Q: The target is guanylate kinase: MNKGKLFILSGQSGVGKNTIAKQMLENLDLVKIITCTTRDPRPDEIDGKDYFFLTEEDFADKIGNNYFLEYAKVHNWHYGTPKEQAENLLNDGKNILMVIDVQGGVQIKEKMPEARLIFVKYTDGKLEDQIRNRMKNDSSRKELTEEEILKRIESAKKEASYIQDYDYAVTNPDGQPEKAIEEIGGIISKEINEN

The starting binder is a nanobody: QLQLQESGPGLVKPSETLSLTCTVSGGSDPGWIIEYGWIRQPPGKGLEWIGHIVDGTSPDYNPSLENRVTISVDTSKNQFSLKLSSVTAADTAVYYCARREFDPPSGDEFGTDYRGQGTLVTVSS

Modelled complex:
Amino acid sequence: MNKGKLFILSGQSGVGKNTIAKQMLENLDLVKIITCTTRDPRPDEIDGKDYFFLTEEDFADKIGNNYFLEYAKVHNWHYGTPKEQAENLLNDGKNILMVIDVQGGVQIKEKMPEARLIFVKYTDGKLEDQIRNRMKNDSSRKELTEEEILKRIESAKKEASYIQDYDYAVTNPDGQPEKAIEEIGGIISKEINEN
Amino acid sequence: QLQLQESGPGLVKPSETLSLTCTVSGGSDPGWIIEYGWIRQPPGKGLEWIGHIVDGTSPDYNPSLENRVTISVDTSKNQFSLKLSSVTAADTAVYYCARREFDPPSGDEFGTDYRGQGTLVTVSS
Repeated sequence: MNKGKLFILSGQSGVGKNTIAKQMLENLDLVKIITCTTRDPRPDEIDGKDYFFLTEEDFADKIGNNYFLEYAKVHNWHYGTPKEQAENLLNDGKNILMVIDVQGGVQIKEKMPEARLIFVKYTDGKLEDQIRNRMKNDSSRKELTEEEILKRIESAKKEASYIQDYDYAVTNPDGQPEKAIEEIGGIISKEINEN
Repeated sequence: QLQLQESGPGLVKPSETLSLTCTVSGGSDPGWIIEYGWIRQPPGKGLEWIGHIVDGTSPDYNPSLENRVTISVDTSKNQFSLKLSSVTAADTAVYYCARREFDPPSGDEFGTDYRGQGTLVTVSS
């Protein structure tokens, strides 16, 4: 019996990894995991379908019971990936796609060495220019100070240091997401067909 | 497909309150944090950020407008609103509602952006 594979998509902030993931989910036979959150549900969200909505106390208890493959605090809330759900889906032969930050990717790789980690990066030598262009062109966003821009650039540089822990690295050139989508789709398809 | 539509009066008298509603239709991706925002473009000028509110947080407003702006969210109706009090002719602009969606486990600070078609509001006697 061939288990499914767990694919982890990470990358530098602003590189477009969520757009790529959406295309992978639409184009390939991949499933998502239902994650846990301590954020209150919106009226249109369904517990057990959109998220498992937990209290902070319940989340802390699950951390203590080693319930999560990975977890993190983002803004004011915790998010975590249920380990048992992932294992059950893989044992059923399902292939999973998760979009996870680099810290979460390392957590998952430590607990599941068979996971396939894909890092999406900026073009070499273009990181600062691409981040500045993305921030200047975001008309719906509060205008950021130079200090805030520099913090984003430094964060993206730190994220790049994780590439050595990833199984694949793919460049998403500014304005050309279709190339990264094709390359990552090829990687995932090849991995799925190797079982 | 997610769509945003602004609604409200196109003409507002000076000193009164400009009031707009953004109605969101279509689905969002499950599990994302939502930022609800407003921007405007005065005649012959660039876009100006008015403010935004992120799920479960306090609003963040453009300091030049913060004394006159209220953004509120009604998730039960899939709507969010802008109120701008004490308007003058300088507040004449095309007003756009905006929505940004973040996937927190991904660590992506930029998110996915959506913007409405815009509605012209004229401040005139």

Where do they meet?

A: With each chain numbered sequentially, the binder's CDR3 reaches target S13, G14, N18, D101 and the D138–R141 loop, while CDR1 and CDR2 gather around target R42. All structures and outcomes here are computed, not measured.

Q: Does the binder mutation pair S106→G + E109→A favour binding or disfavour it?

A: Neither, the prediction suggests, so the start remains the incumbent. G106 gives up serine's hydrogen bond to target N18. A109 loses the salt bridge to target R152 but keeps a backbone bond to S13. Both side chains seem dispensable here.

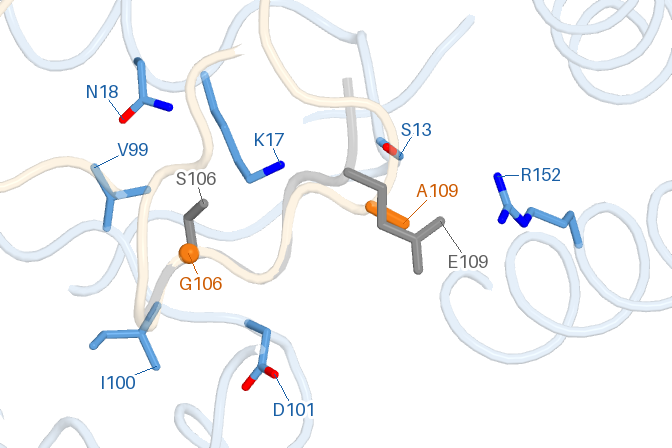
S106→G + E109→A, with old side chains gray, new ones orange, and target residues including N18 and R152 blue. Here and below, any dashes link polar atoms that lie close in one sampled model; some don't hold up in repeat predictions, and the text doesn't count them.

Q: Does Y36→F + D108→T leave binding better or worse than the incumbent's?

A: Worse, as modelled. Binder Y36 has no stable contact, whereas D108 hydrogen-bonds to the backbone of target G14. That makes D108 the likelier cause, but the variant cannot be placed reliably, so its contacts are unknown.

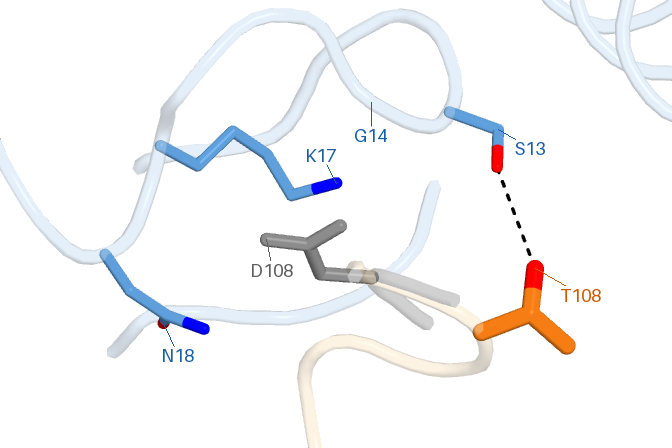
D108→T beside target S13, G14, K17 and N18.

Q: How does I34→L + D55→N affect binding strength?

A: Predicted strength is about unchanged. Leucine rests against target R42 as isoleucine does, while neutral N55 loses the salt bridge to that arginine. The bridge apparently contributes little.

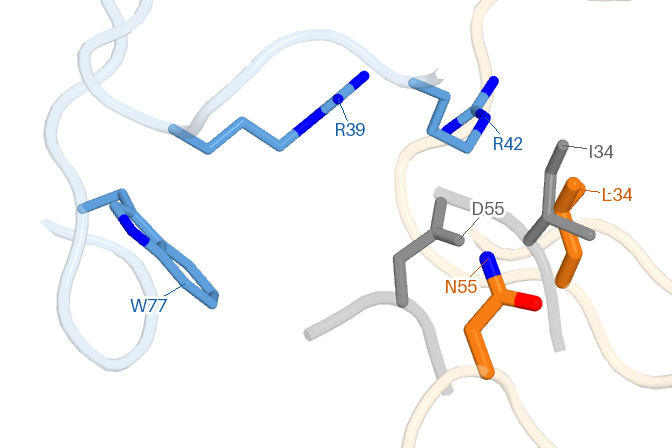
I34→L + D55→N near target R39, R42 and W77.

Q: Does Y36→R + D55→N favour binding?

A: It makes little predicted difference. Neither residue at binder position 36 engages the target steadily, and the bridge to target R42 again goes without evident cost. Binder G31 switches its backbone bond from target Y51 to R42.

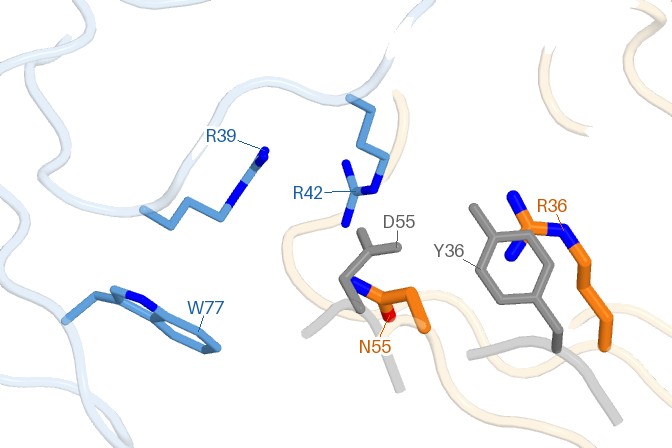
Y36→R + D55→N with target R39, R42 and W77.

Q: Is binding better or worse with D60→Y?

A: About equal in the model. Tyrosine loses the salt bridge to target K142 and finds no lasting partner. A new bridge between binder E35 and target R141 may compensate.

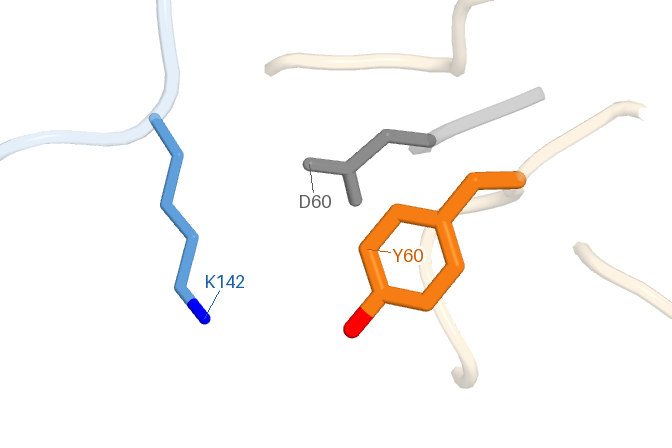
D60→Y beside target K142.

Q: What is the impact of P105→R + S106→I?

A: Computed binding holds about level. R105 forms salt bridges with target E70 and D101, and I106 trades the hydrogen bond to target N18 for packing against K17, V99 and I100. Bonds to target S13 and G14 disappear, possibly cancelling the gains.

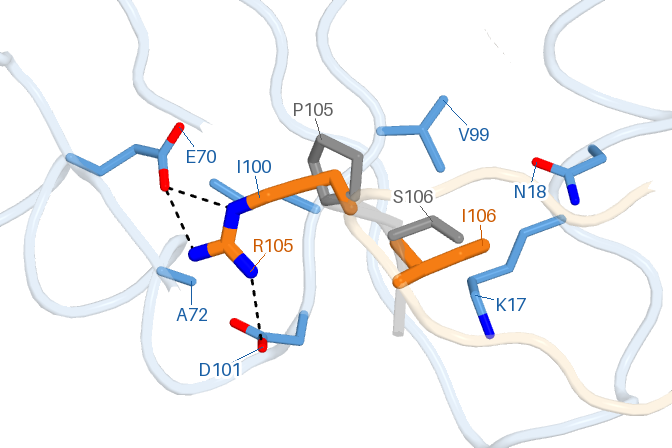
P105→R + S106→I among target K17, E70, V99, I100 and D101.

Q: Does R100→H + G111→E help or hinder?

A: Neither, by prediction. Histidine loses arginine's links to target D138, S140 and R141. Position 111 exchanges a backbone bond to target R134 for a hydrogen bond to N18, and binder D108 pairs with target K17. These gains could be masking a loss.

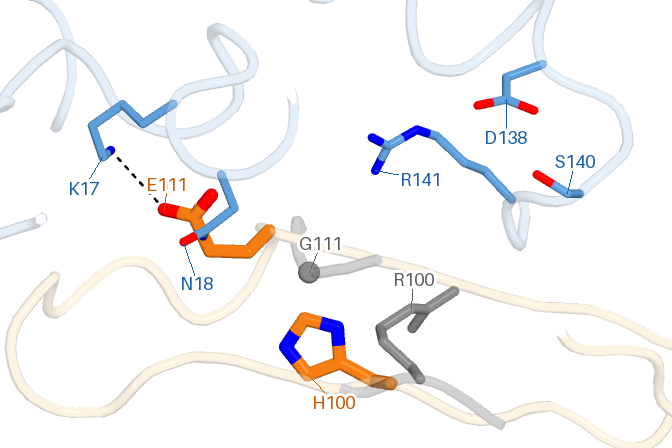
R100→H + G111→E with target N18, D138, S140 and R141.

Q: How does P104→W + D113→Y compare with the incumbent?

A: Predicted binding is similar, so the start still stands. Proline lies against target V74 and Y79, whereas the bulkier tryptophan finds N18, A21 and V99. Y113 removes a negative charge near target D138 but replaces the hydrogen bond to S140 with packing.

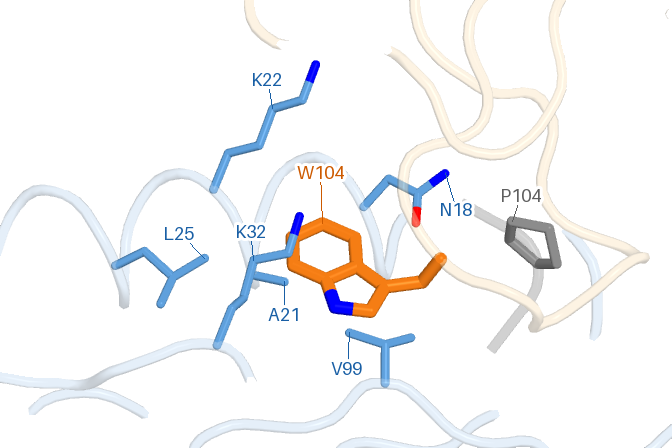
P104→W near target N18, A21 and V99, with the old binder overlaid on the new pose.

Q: Does D29→S + P105→A favour binding or disfavour it?

A: It favours predicted binding and becomes the incumbent. Binder D29 only grazes target K22, and S29 has no regular partner. A105 keeps proline's backbone bond to target D101. Binder D103 gains a hydrogen bond to target N18, but other contacts go, so the contacts don't clearly explain the gain.

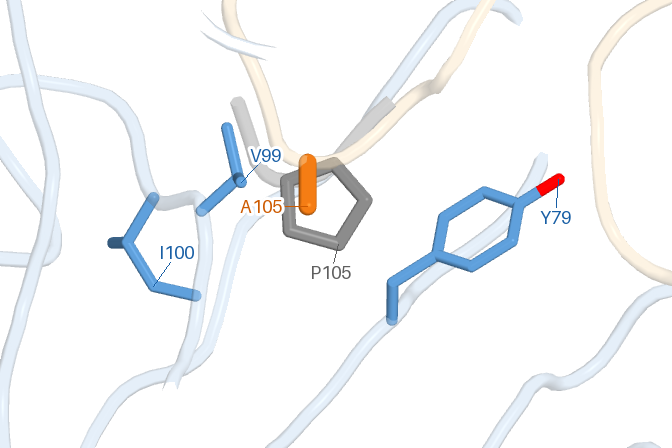
P105→A beside target Y79, V99 and I100.

Q: Is A105→R + D113→E better or worse than that incumbent?

A: Better in the model, and both mutations carry forward. R105 keeps the backbone bond, adds salt bridges to target E70 and D101, and lies along Y79 and I100. The longer E113 hydrogen-bonds to target S140, though still near acidic D138. Arginine plausibly suits its acidic partners, but it brings no net gain in the earlier round with I106, and neither mutation is isolated here.

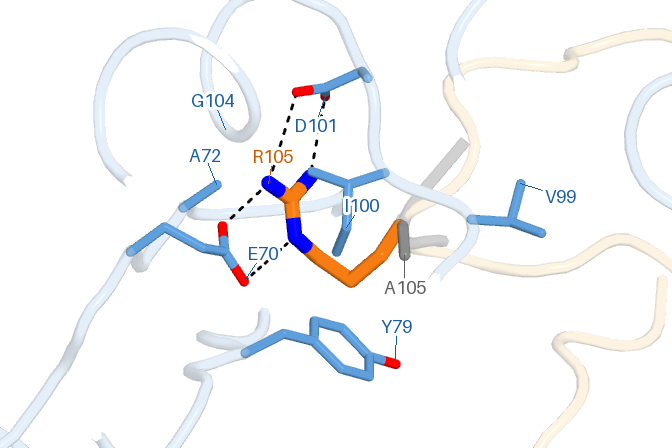
A105→R among target E70, Y79, I100 and D101.

Q: What does S29→I do to binding strength?

A: Predicted strength increases, making this the incumbent. Serine, by now bonded through its backbone to target R42, gives way to an isoleucine nestled against target K22, L25 and K32. Leucine and the lysines' hydrocarbon stems probably offer a nonpolar patch that serine and aspartate use poorly. The pose shifts too, bringing binder W32 against target A21 and adding bonds from the CDR1 backbone to target K32 and D50.

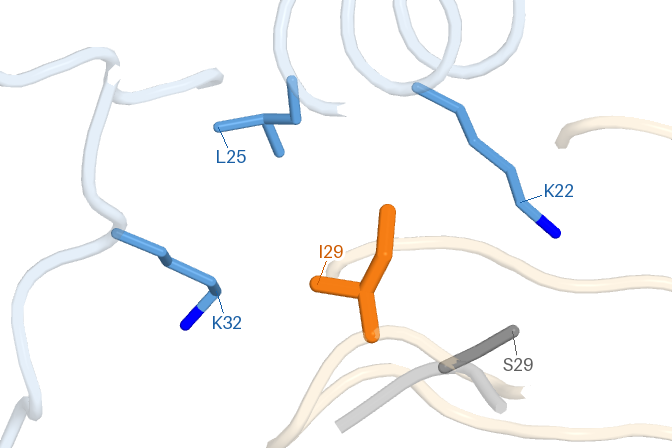
S29→I near target K22, L25 and K32, with the old binder overlaid on the new pose.

Q: Does Y114→Q favour binding or disfavour it?

A: It disfavours it, as computed. Tyrosine hydrogen-bonds to target K22, while glutamine makes no persistent contact, perhaps because it is shorter and more flexible.

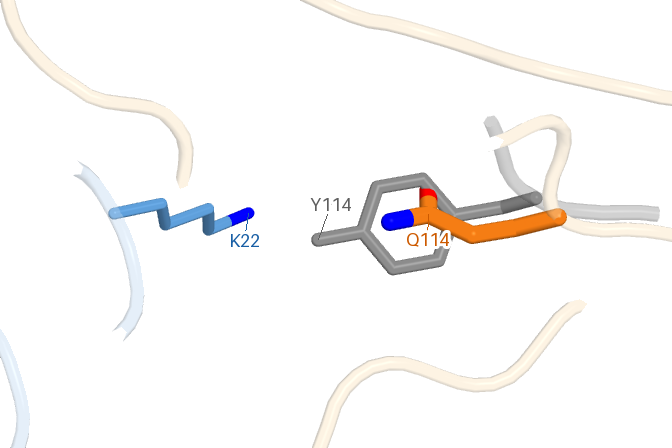
Y114→Q beside target K22.

Q: Does R100→Y leave binding better or worse?

A: Worse, by prediction. Tyrosine still touches target R141 but loses the salt bridge to D138 and the hydrogen bond to S140. Binder framework residues I39, L47 and W49 also lose contacts with that loop, which arginine may help hold. The earlier tolerance of histidine comes alongside G111→E and in another background.

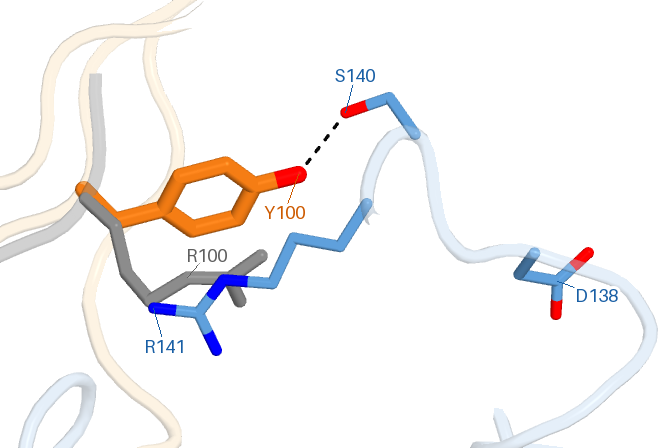
R100→Y with target D138, S140 and R141.

Q: What is the effect of F110→H + E113→L?

A: Modelled binding weakens. Phenylalanine sits against target M135 and R152, whereas the more polar histidine meets R134. L113 sheds the charge near target D138 and touches S140, yet the pose shifts and binder I29 leaves its patch. That loss may matter, though either mutation could cause it.

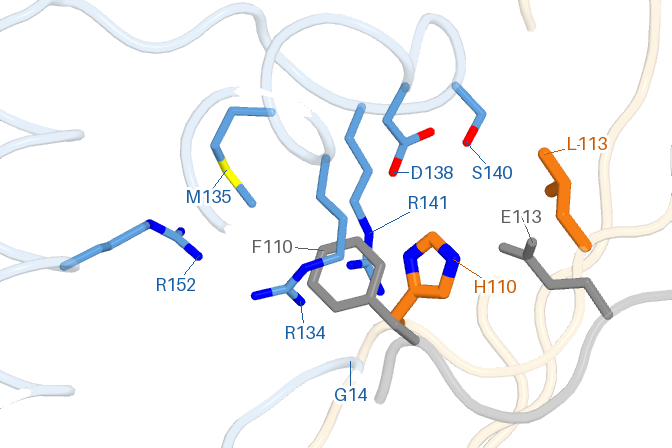
F110→H + E113→L among target R134, M135, S140 and R152.

Q: Does S106→F + D108→I help or hinder?

A: It hinders predicted binding severely. In the incumbent, both small polar residues engage target K17 and N18, and D108 also bonds to the backbone of target G14. Bulky nonpolar groups probably fit poorly there, although no dependable pose emerges to show it. Position 106 tolerates glycine and isoleucine in earlier rounds, which points tentatively to D108.

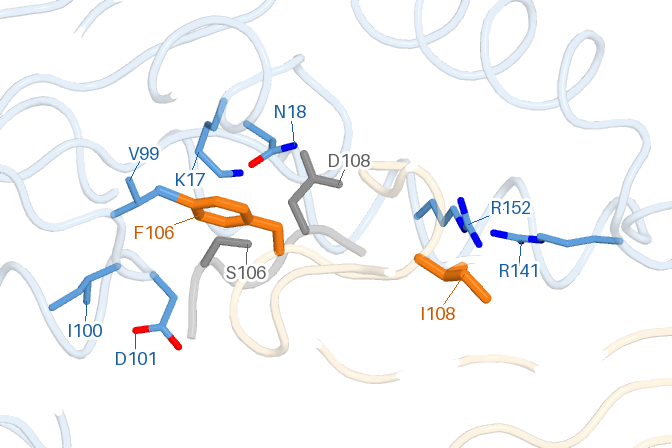
S106→F + D108→I with target K17, N18 and V99.

Q: Is binding better or worse after E101→D + F102→P?

A: Far worse in the model. Binder E101 forms a salt bridge with target K22, while F102 only brushes target N18 and R141. The variant adopts another pose, with both new residues bonding through their backbones to target R42. A shorter acid and a rigid proline may reshape CDR3.

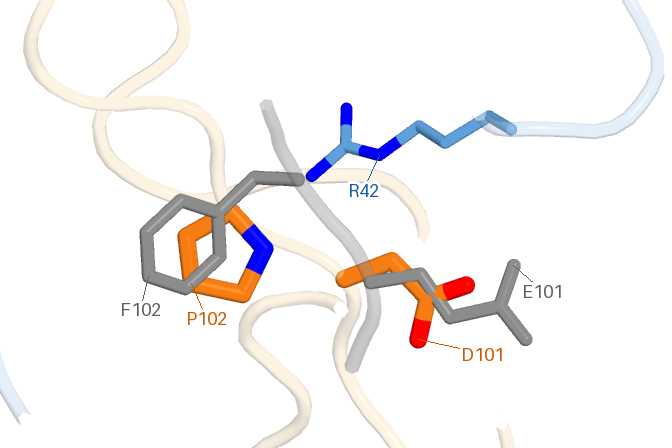
E101→D + F102→P near target R42, with the old binder overlaid on the new pose.

Q: How does E35→A + E113→P affect binding strength?

A: Expected strength decreases, so the incumbent stays. Alanine cannot keep the salt bridge to target R141, P113 merely skims target K142, and the binder sits differently. The lost charge pair, proline's backbone constraint or both could be responsible.

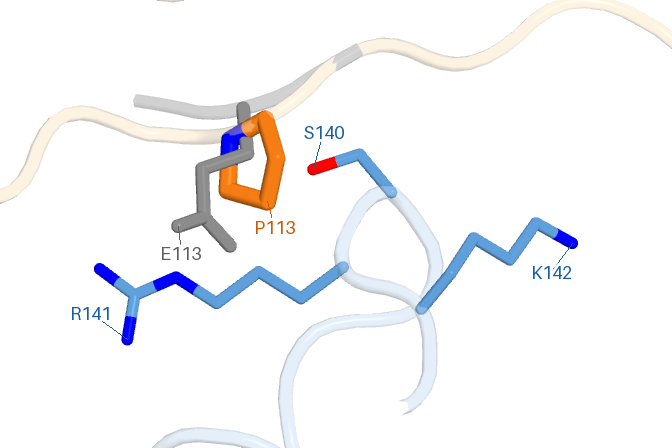
E113→P near target S140, R141 and K142, with the old binder overlaid on the new pose.

Q: Which design ranks best overall?

A: The one carrying D29→I + P105→R + D113→E, which has a confidently modelled interface and far better predicted binding than the start: QLQLQESGPGLVKPSETLSLTCTVSGGSIPGWIIEYGWIRQPPGKGLEWIGHIVDGTSPDYNPSLENRVTISVDTSKNQFSLKLSSVTAADTAVYYCARREFDPRSGDEFGTEYRGQGTLVTVSS

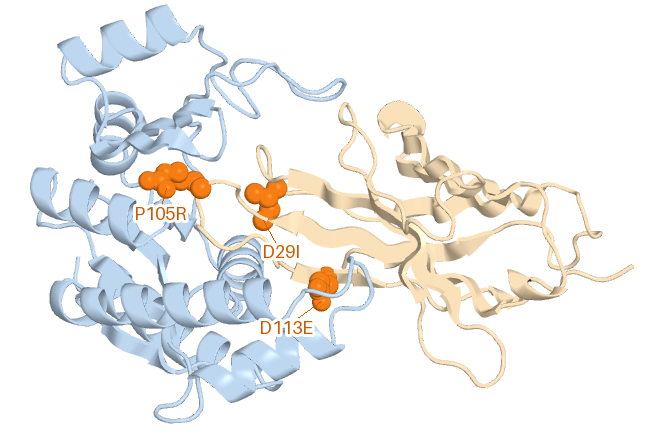
The final complex, with the target pale blue, the binder pale orange and side chains that differ from the start as orange spheres.

Q: What does this target want from a binder?

A: Single mutations give the clearest evidence. The predictions favour a nonpolar side chain at binder position 29 against target K22, L25 and K32, arginine at 100 for target D138 and S140, and tyrosine at 114 for target K22.

Paired mutations suggest, less firmly, arginine at 105 for target E70 and D101, aspartate at 108 for the target's G14 backbone, and phenylalanine at 110 against target M135 and R152. They also support glutamates at binder 35 and 101, facing target R141 and K22 respectively.

The binder's starting salt bridges from D55, D60 and E109 look expendable, so a charge pair alone is no guarantee of benefit. The predictions argue against bulky nonpolar residues at 106 and 108 together and, with the same caution about paired mutations, against proline at 102 or 113.